Researcher: The binder, an antibody Fv, covers a patch of helices and neighbouring loops on a Nitrosomonas DNA-binding response regulator from a two-component system with CusS. Numbering runs sequentially along each chain, without an antibody scheme.

Target: MNILIIEDNQDIASSIYDYLKTFGYTIDAARDGTTGLRLAVTNNYDAIILDLSLPDMDGVDLCRTLRQEAQKVMPVLMLTVRNSLENKLEGFNAGADDYLTKPFALQELAARVKALTKPL

Starting design: VH: EVQLVQSGGGLVKPGGSLRLSCAASGITFSDSDMSWVRQAPGKGLEWVSVIFSDGTTYYADSVKGRFTISRDNSKNTLYLQMNSLRAEDTAVYYCARNLPGLGDSLPLEYWGQGTLVTVSS VL: DIQMTQSPSSLSASVGDRVTITCRASQSIYIFLNWYQQKPGKAPKLLIYARDKLNSGVPSRFSGSGSETEFTLTISSLHPDDFATYYCQQDLNPDSVTFGQGTKVEIK

A model of the two together, with the target as the first chain:
Amino acid sequence: MNILIIEDNQDIASSIYDYLKTFGYTIDAARDGTTGLRLAVTNNYDAIILDLSLPDMDGVDLCRTLRQEAQKVMPVLMLTVRNSLENKLEGFNAGADDYLTKPFALQELAARVKALTKPL
Amino acid sequence: EVQLVQSGGGLVKPGGSLRLSCAASGITFSDSDMSWVRQAPGKGLEWVSVIFSDGTTYYADSVKGRFTISRDNSKNTLYLQMNSLRAEDTAVYYCARNLPGLGDSLPLEYWGQGTLVTVSS
Amino acid sequence: DIQMTQSPSSLSASVGDRVTITCRASQSIYIFLNWYQQKPGKAPKLLIYARDKLNSGVPSRFSGSGSETEFTLTISSLHPDDFATYYCQQDLNPDSVTFGQGTKVEIK
């Protein structure tokens, strides 16, 4: 199962990478929105873990591009410090499937990824 | 200020070889992604090759197997080794530093002045 | 390879004119479209990257737009310094980067 992490904070990205790797996921990582979008539109991922605070674009806009321009349907789990109702609605309107606020437990992140990628 | 100083061009016969050099200053070269682009006289731009800071390389189909991009981080220098040269390789060759980013970046922010390579009998 | 077709091949314009240049991709390239300016005898200069992001030091009269396969470079009011050849470039994949054939902007 192939997971893409789009996160500019290397400590956070490494923590997620190391934790999810122990469950047998294949993981790609991108440290900015442009690289993340390129990987997401040129490859097939079973889920995307998307930080909304990226150095070169808003992660909400990245997700909107994936859904509207690239017609990608894989699950997107958004990571952010943004926790207002307005921000959550904006993320879901852009096509996010789940939302996890920072700080988070790696166990919760893994459980949400597993739930999003569960076979039917 | 960023400077890319090119050298190594000239006249060569078909089947010959040349090595182009591009010496960089004003950048953190070891963190930079670098590219070569060429322009035949009176023609448009043609992408040739890229080398990323992690050493990964890609080539245009027209040069694959004949050209080798490389870098020497201790000398802040980019190279293009061109073998089995053909008349259609005649062009001004530009080195370029890719736009900085946290991942692989492909837009070409800074350019050298160009070096003419002429492949002719 | 993704083919990039520019139109027009050349145009004549006067200082102060609004100029638009179109670049069409053979398949969707999303935001992965860059614009370059080149003057005779000089290296190209990056104007726009990621479809609509203005490179540092580039005047705000330059803008990029587009979606899917059709992209436009606009110069809102042409300056004498803007007479040049303009190239689009797609960079969706690192193993297959292609330029358009160029559009020459000449003084009328």

Modeller: Every structure and outcome here is computed, and none is measured.

Researcher: VL F32, in CDR-L1, packs against target T34, L37 and R38. VL L92, in CDR-L3, touches target T42 and hydrogen-bonds to R38 through its backbone. Are F32Y and L92W worth making?

Modeller: Probably not; binding is predicted to fall sharply, and the candidate has no reliable pose. Both swaps add bulk, which may crowd the helix.

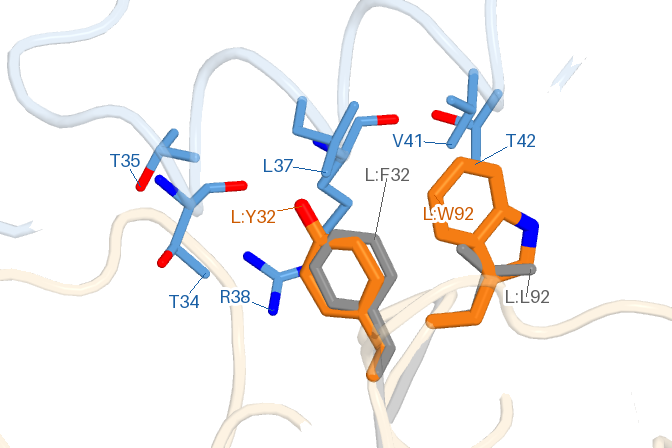
VL F32Y and L92W overlaid on the earlier pose near target T34, L37, R38 and T42, with old side chains gray, new ones orange and target residues blue. In every panel, a dashed line is a polar contact in that particular model; the text follows the consensus of the predictions, so the two can differ.

Researcher: VL I31 rests on target L37, and VL R51, in CDR-L2, forms a salt bridge with target E69. Do I31V and R51T compromise binding?

Modeller: Yes, predicted binding is worse, with no dependable pose. Valine offers less hydrophobic surface and threonine cannot form a salt bridge, so either could be responsible.

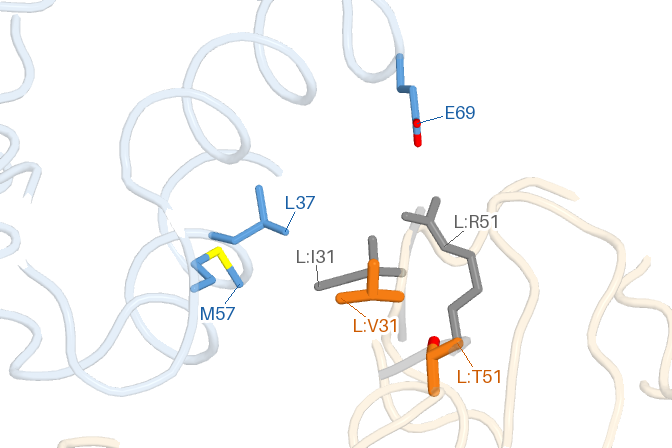
VL I31V and R51T with target L37, M57 and E69.

Researcher: VH G103, in CDR-H3, only grazes target D32 and T35, while VL L92 meets R38 and T42. Do G103I and L92V improve complementarity?

Modeller: No, modelled binding worsens greatly and the placement is uncertain. Isoleucine may restrict a loop that relies on glycine's flexibility, or valine may fit less well than leucine.

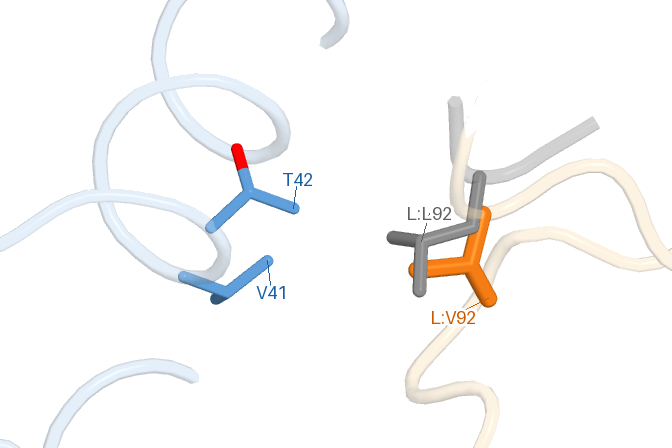
VL L92V with target V41 and T42.

Researcher: What about VL I31K alone, replacing the side chain on target L37: good idea or bad?

Modeller: Bad idea; predicted binding drops steeply, and no convincing pose emerges. A charged amine is probably a poor substitute for isoleucine against a hydrophobic leucine, even with acidic target E69 nearby.

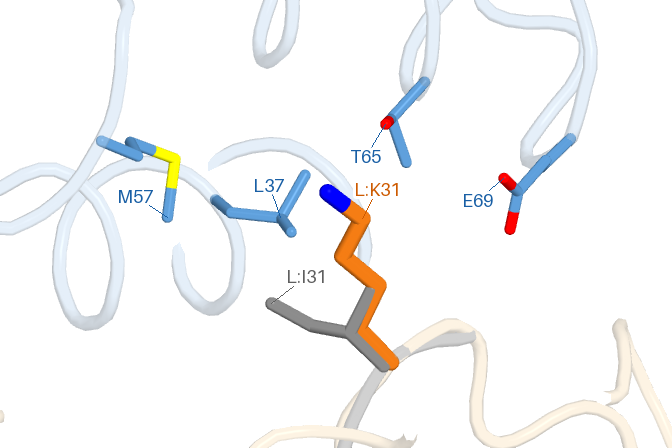
VL I31K with target L37, M57, T65 and E69.

Researcher: VL Y30 lies against target V41, E69 and A70, and VL K53 hydrogen-bonds to the backbone of target D56. Would Y30R with K53R strengthen or weaken binding?

Modeller: They are predicted to weaken it greatly, leaving the pose unresolved. The first trades a packing ring for a charge, and the second changes the shape of a hydrogen-bond donor. Either may disturb the fit.

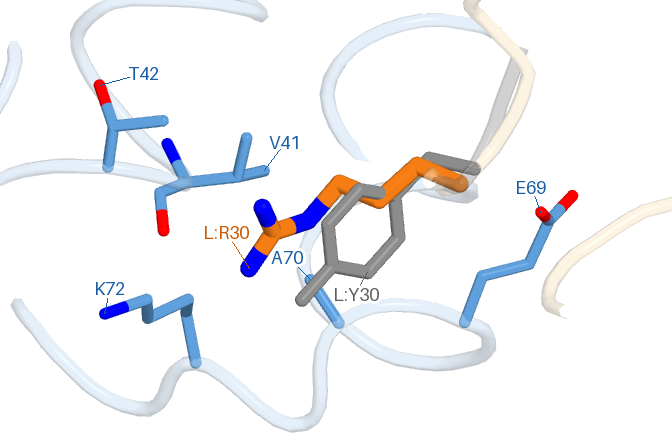
VL Y30R overlaid on the earlier pose near target V41, E69 and A70.

Researcher: Now VL Y30T, replacing the ring on target V41, E69 and A70, plus VL D52K, at a CDR-L2 position with no steady contact. Worth it?

Modeller: Probably, yes. A gain in binding is predicted, and this becomes the current lead. VL T30 packs on target T65, E69 and A70. VL S28 gains a hydrogen bond to the backbone of target E69, and framework VL E68 packs on that residue and makes a backbone hydrogen bond with it. The smaller threonine may let these neighbours settle closer. VL K52 makes no lasting contact, but its reversed charge could contribute, so the credit stays with the pair.

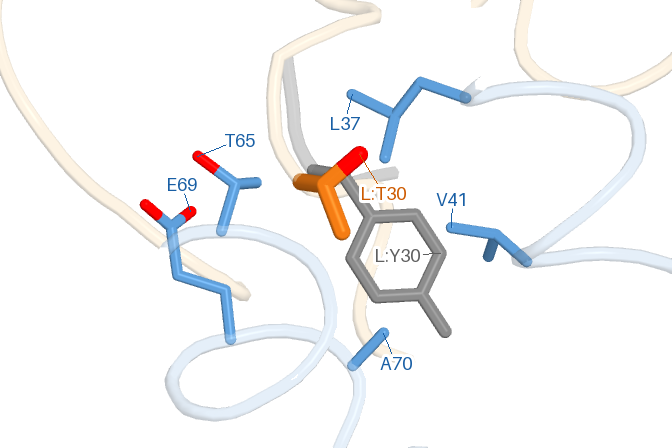
VL Y30T with target V41, T65, E69 and A70.

Researcher: VL D91 and L92 both make backbone hydrogen bonds to target R38, and L92 now packs on V41 as well as T42. Do D91N and L92I compromise the current lead?

Modeller: Yes, severely, in the prediction, and no trustworthy pose remains. Asparagine removes a negative charge near the arginine, while isoleucine branches closer to the backbone than leucine. Either could unsettle those bonds.

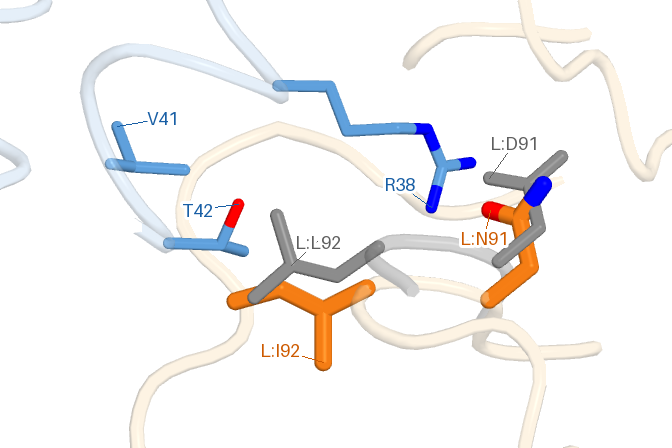
VL D91N and L92I with target R38, V41 and T42.

Researcher: VL I31 and F32 share target L37, with F32 also on T34 and R38. Do I31R and F32I improve the fit?

Modeller: No, computed binding is far worse, without a settled pose. Arginine may repeat lysine's problem at VL 31, and isoleucine lacks the flat face that phenylalanine offers the helix.

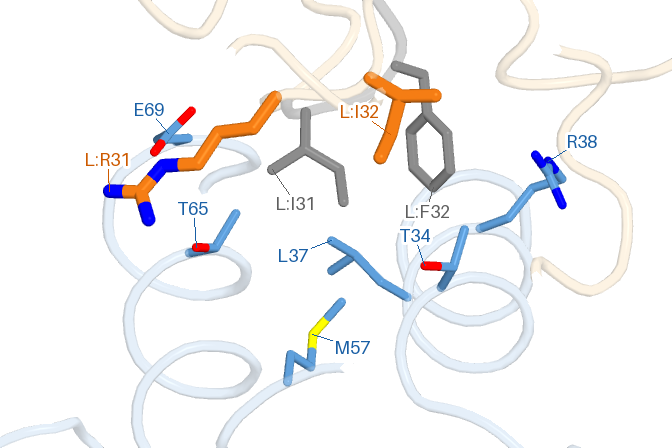
VL I31R and F32I overlaid on the earlier pose near target T34, L37 and R38.

Researcher: In the current lead, VH G103 makes a backbone hydrogen bond to target D32, and VL F32 still covers T34, L37 and R38. G103S with F32K: good idea or bad?

Modeller: Bad idea; expected affinity falls a long way, and the binder cannot be placed with confidence. Lysine would bring positive charge beside target R38 and remove the ring, though serine could also strain the VH loop.

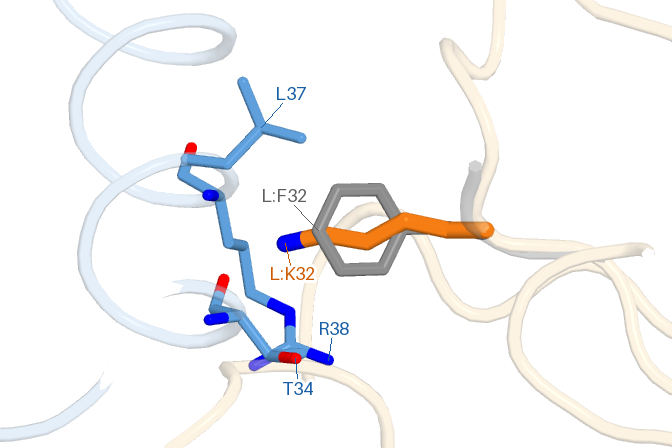
VL F32K overlaid on the earlier pose near target T34, L37 and R38.

Researcher: VH D104 starts out with backbone hydrogen bonds to target T35 and R38, but only brushes them in the current lead. VL N55, in CDR-L2, has no steady contact. Would D104F with N55H strengthen or weaken binding?

Modeller: They are predicted to strengthen it, so both join the current lead. VH F104 makes a backbone hydrogen bond to target R38, and VL N93 gains packing on T42. VH L102 loses target P55, VH G103 loses its bond to D32, and VL H55 has no stable contact. The VH loop may be shifting toward R38, but the contacts don't show why a ring would help, and neither swap is isolated.

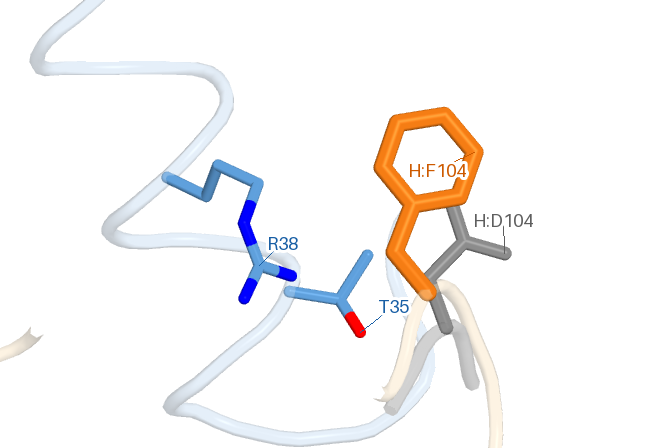
VH D104F with target T35 and R38.

Researcher: VH G103 is back to grazing target D32 and T35, and VL L92 holds R38, V41 and T42. Is G103S with L92F worth it?

Modeller: Probably not; a large loss of binding is predicted, with no clear pose. The rigid ring may not fit leucine's space, although serine remains a suspect too.

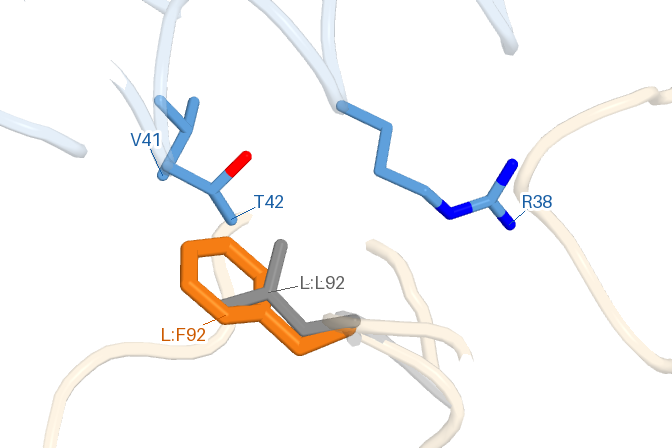
VL L92F overlaid on the earlier pose near target R38, V41 and T42.

Researcher: VL P94, in CDR-L3, makes only glancing contact with target R38. Does P94L compromise binding?

Modeller: No, it's a predicted improvement and becomes the current lead. VL L94 packs on target R38, while VL N93 loses its contact with T42. Arginine has a hydrocarbon stem beneath its charged tip, and leucine plausibly reaches it better than proline does. Removing proline may also relax the loop.

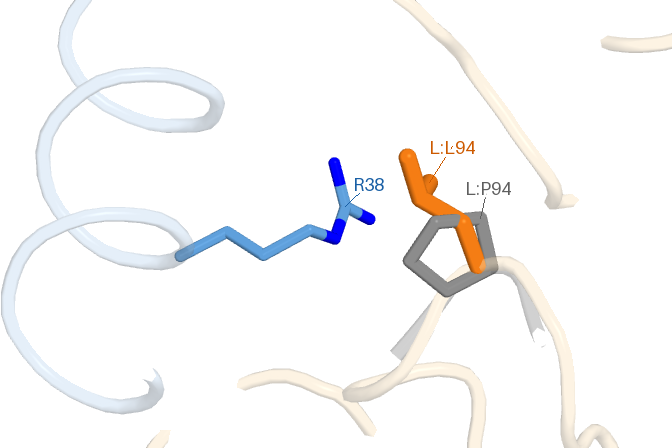
VL P94L with target R38.

Researcher: Does VL L92F on its own improve complementarity where leucine meets target R38, V41 and T42?

Modeller: No, modelled binding worsens sharply and the pose becomes unreliable. This swap is therefore damaging without VH G103S. Both side chains are hydrophobic, so shape is the likely issue.

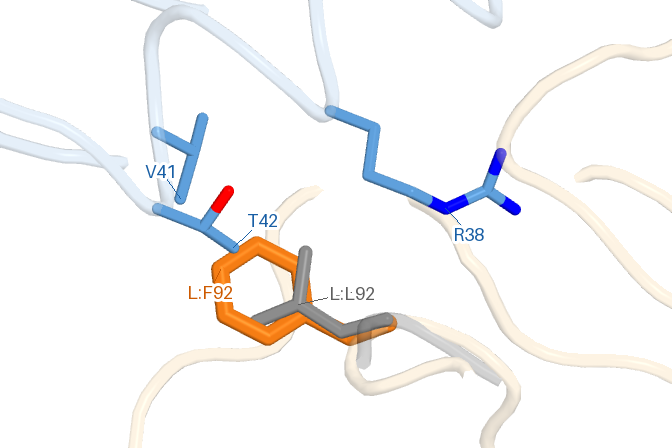
VL L92F overlaid on the earlier pose beside target R38, V41 and T42.

Researcher: VL F32 and L92 both meet target R38, one also touching T34 and L37, the other V41 and T42. F32Y with L92R: good idea or bad?

Modeller: Bad idea; predicted binding drops heavily, with no credible pose. Tyrosine's hydroxyl may lack room or a partner, and the new arginine could be repelled by target R38.

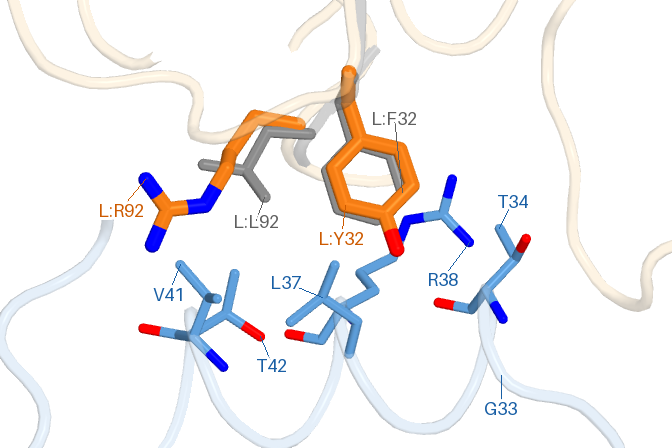
VL F32Y and L92R overlaid on the earlier pose near target T34, L37, R38 and V41.

Researcher: VH F104 has its backbone bond to target R38, and VL F32 packs on T34, L37 and R38. Would F104E with F32W strengthen or weaken binding?

Modeller: They are predicted to weaken it greatly, and the pose is in doubt. Glutamate might seem a natural partner for arginine, but it doesn't rescue this candidate. Tryptophan may be too large, which leaves glutamate's own effect unknown.

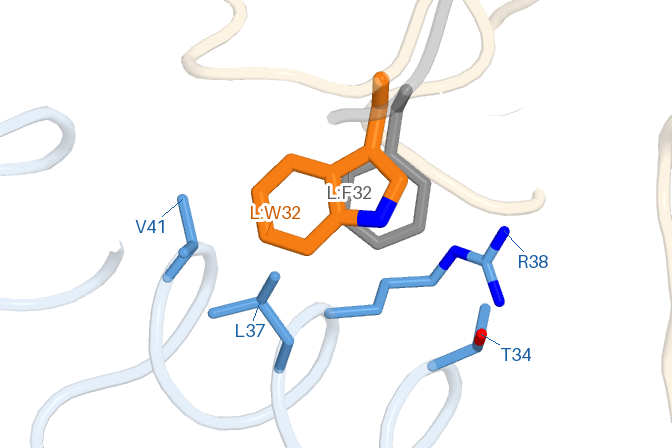
VL F32W overlaid on the earlier pose near target T34, L37, R38 and V41.

Researcher: VL T30 packs on target T65, E69 and A70, and VL R51 pairs with E69. Are T30F and R51A worth it?

Modeller: Probably not; binding is expected to fall steeply, and no firm pose is found. Alanine removes the salt bridge, and restoring a ring at VL 30 may undo the closer approach to target E69.

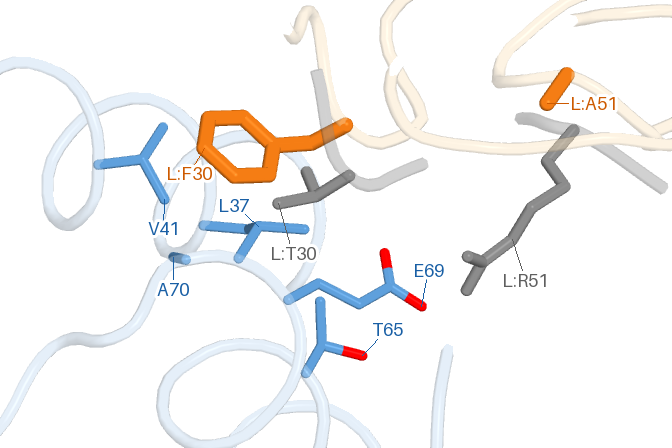
VL T30F and R51A with target T65, E69 and A70.

Researcher: VH L99, in CDR-H3, has no steady target contact, while VL L92 sits against target R38, V41 and T42. Do L99P and L92K compromise binding?

Modeller: Yes, predicted binding is far worse, and the placement is unclear. Proline could distort the VH loop, and lysine puts a positive charge near target R38.

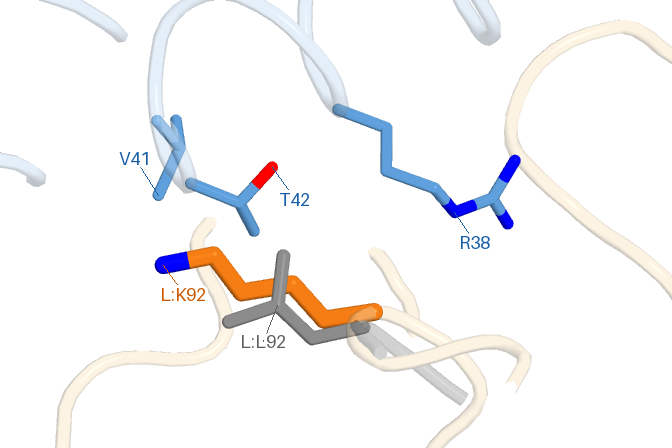
VL L92K overlaid on the earlier pose near target R38, V41 and T42.

Researcher: Which design comes out best overall?

Modeller: The one carrying VH D104F and VL Y30T, D52K, N55H and P94L. Its predicted binding is far better than the starting design's, and its modelled interface is confident.

Final design: VH: EVQLVQSGGGLVKPGGSLRLSCAASGITFSDSDMSWVRQAPGKGLEWVSVIFSDGTTYYADSVKGRFTISRDNSKNTLYLQMNSLRAEDTAVYYCARNLPGLGFSLPLEYWGQGTLVTVSS VL: DIQMTQSPSSLSASVGDRVTITCRASQSITIFLNWYQQKPGKAPKLLIYARKKLHSGVPSRFSGSGSETEFTLTISSLHPDDFATYYCQQDLNLDSVTFGQGTKVEIK

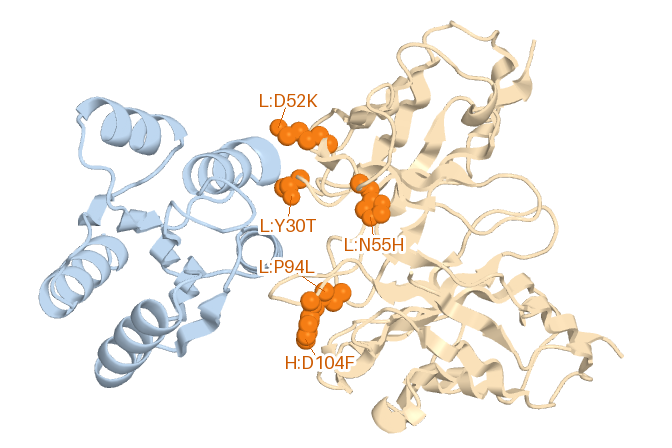
The whole final complex, with the target pale blue, the binder pale orange and side chains that differ from the start as orange spheres.

Researcher: So what does this target want from a binder?

Modeller: The predictions favor a grip centred on target R38 and E69. R38 takes backbone hydrogen bonds from VH F104, VL D91 and VL L92, with packing from VL F32 and L94. Only the leucine at VL 94 is a gain traced to a single swap. E69 suits a positive partner at VL 51 and, apparently, a small side chain at VL 30, with VL S28, S67 and E68 gathered nearby.

Along the R38 helix, they favor closely fitted hydrophobic side chains: isoleucine at VL 31 for target L37, phenylalanine at VL 32 for T34 and L37, and leucine at VL 92 for V41 and T42. VH L102 on target R31 and D32, and VL K53 on the D56 backbone, complete the interface.

The clearest things to avoid are lysine at VL 31 and phenylalanine at VL 92, each predicted to be harmful alone. Every candidate changing VL I31, F32, R51, L92 or VH G103 also fares worse, even with conservative swaps, though most of that evidence comes from pairs and cannot be pinned on one residue.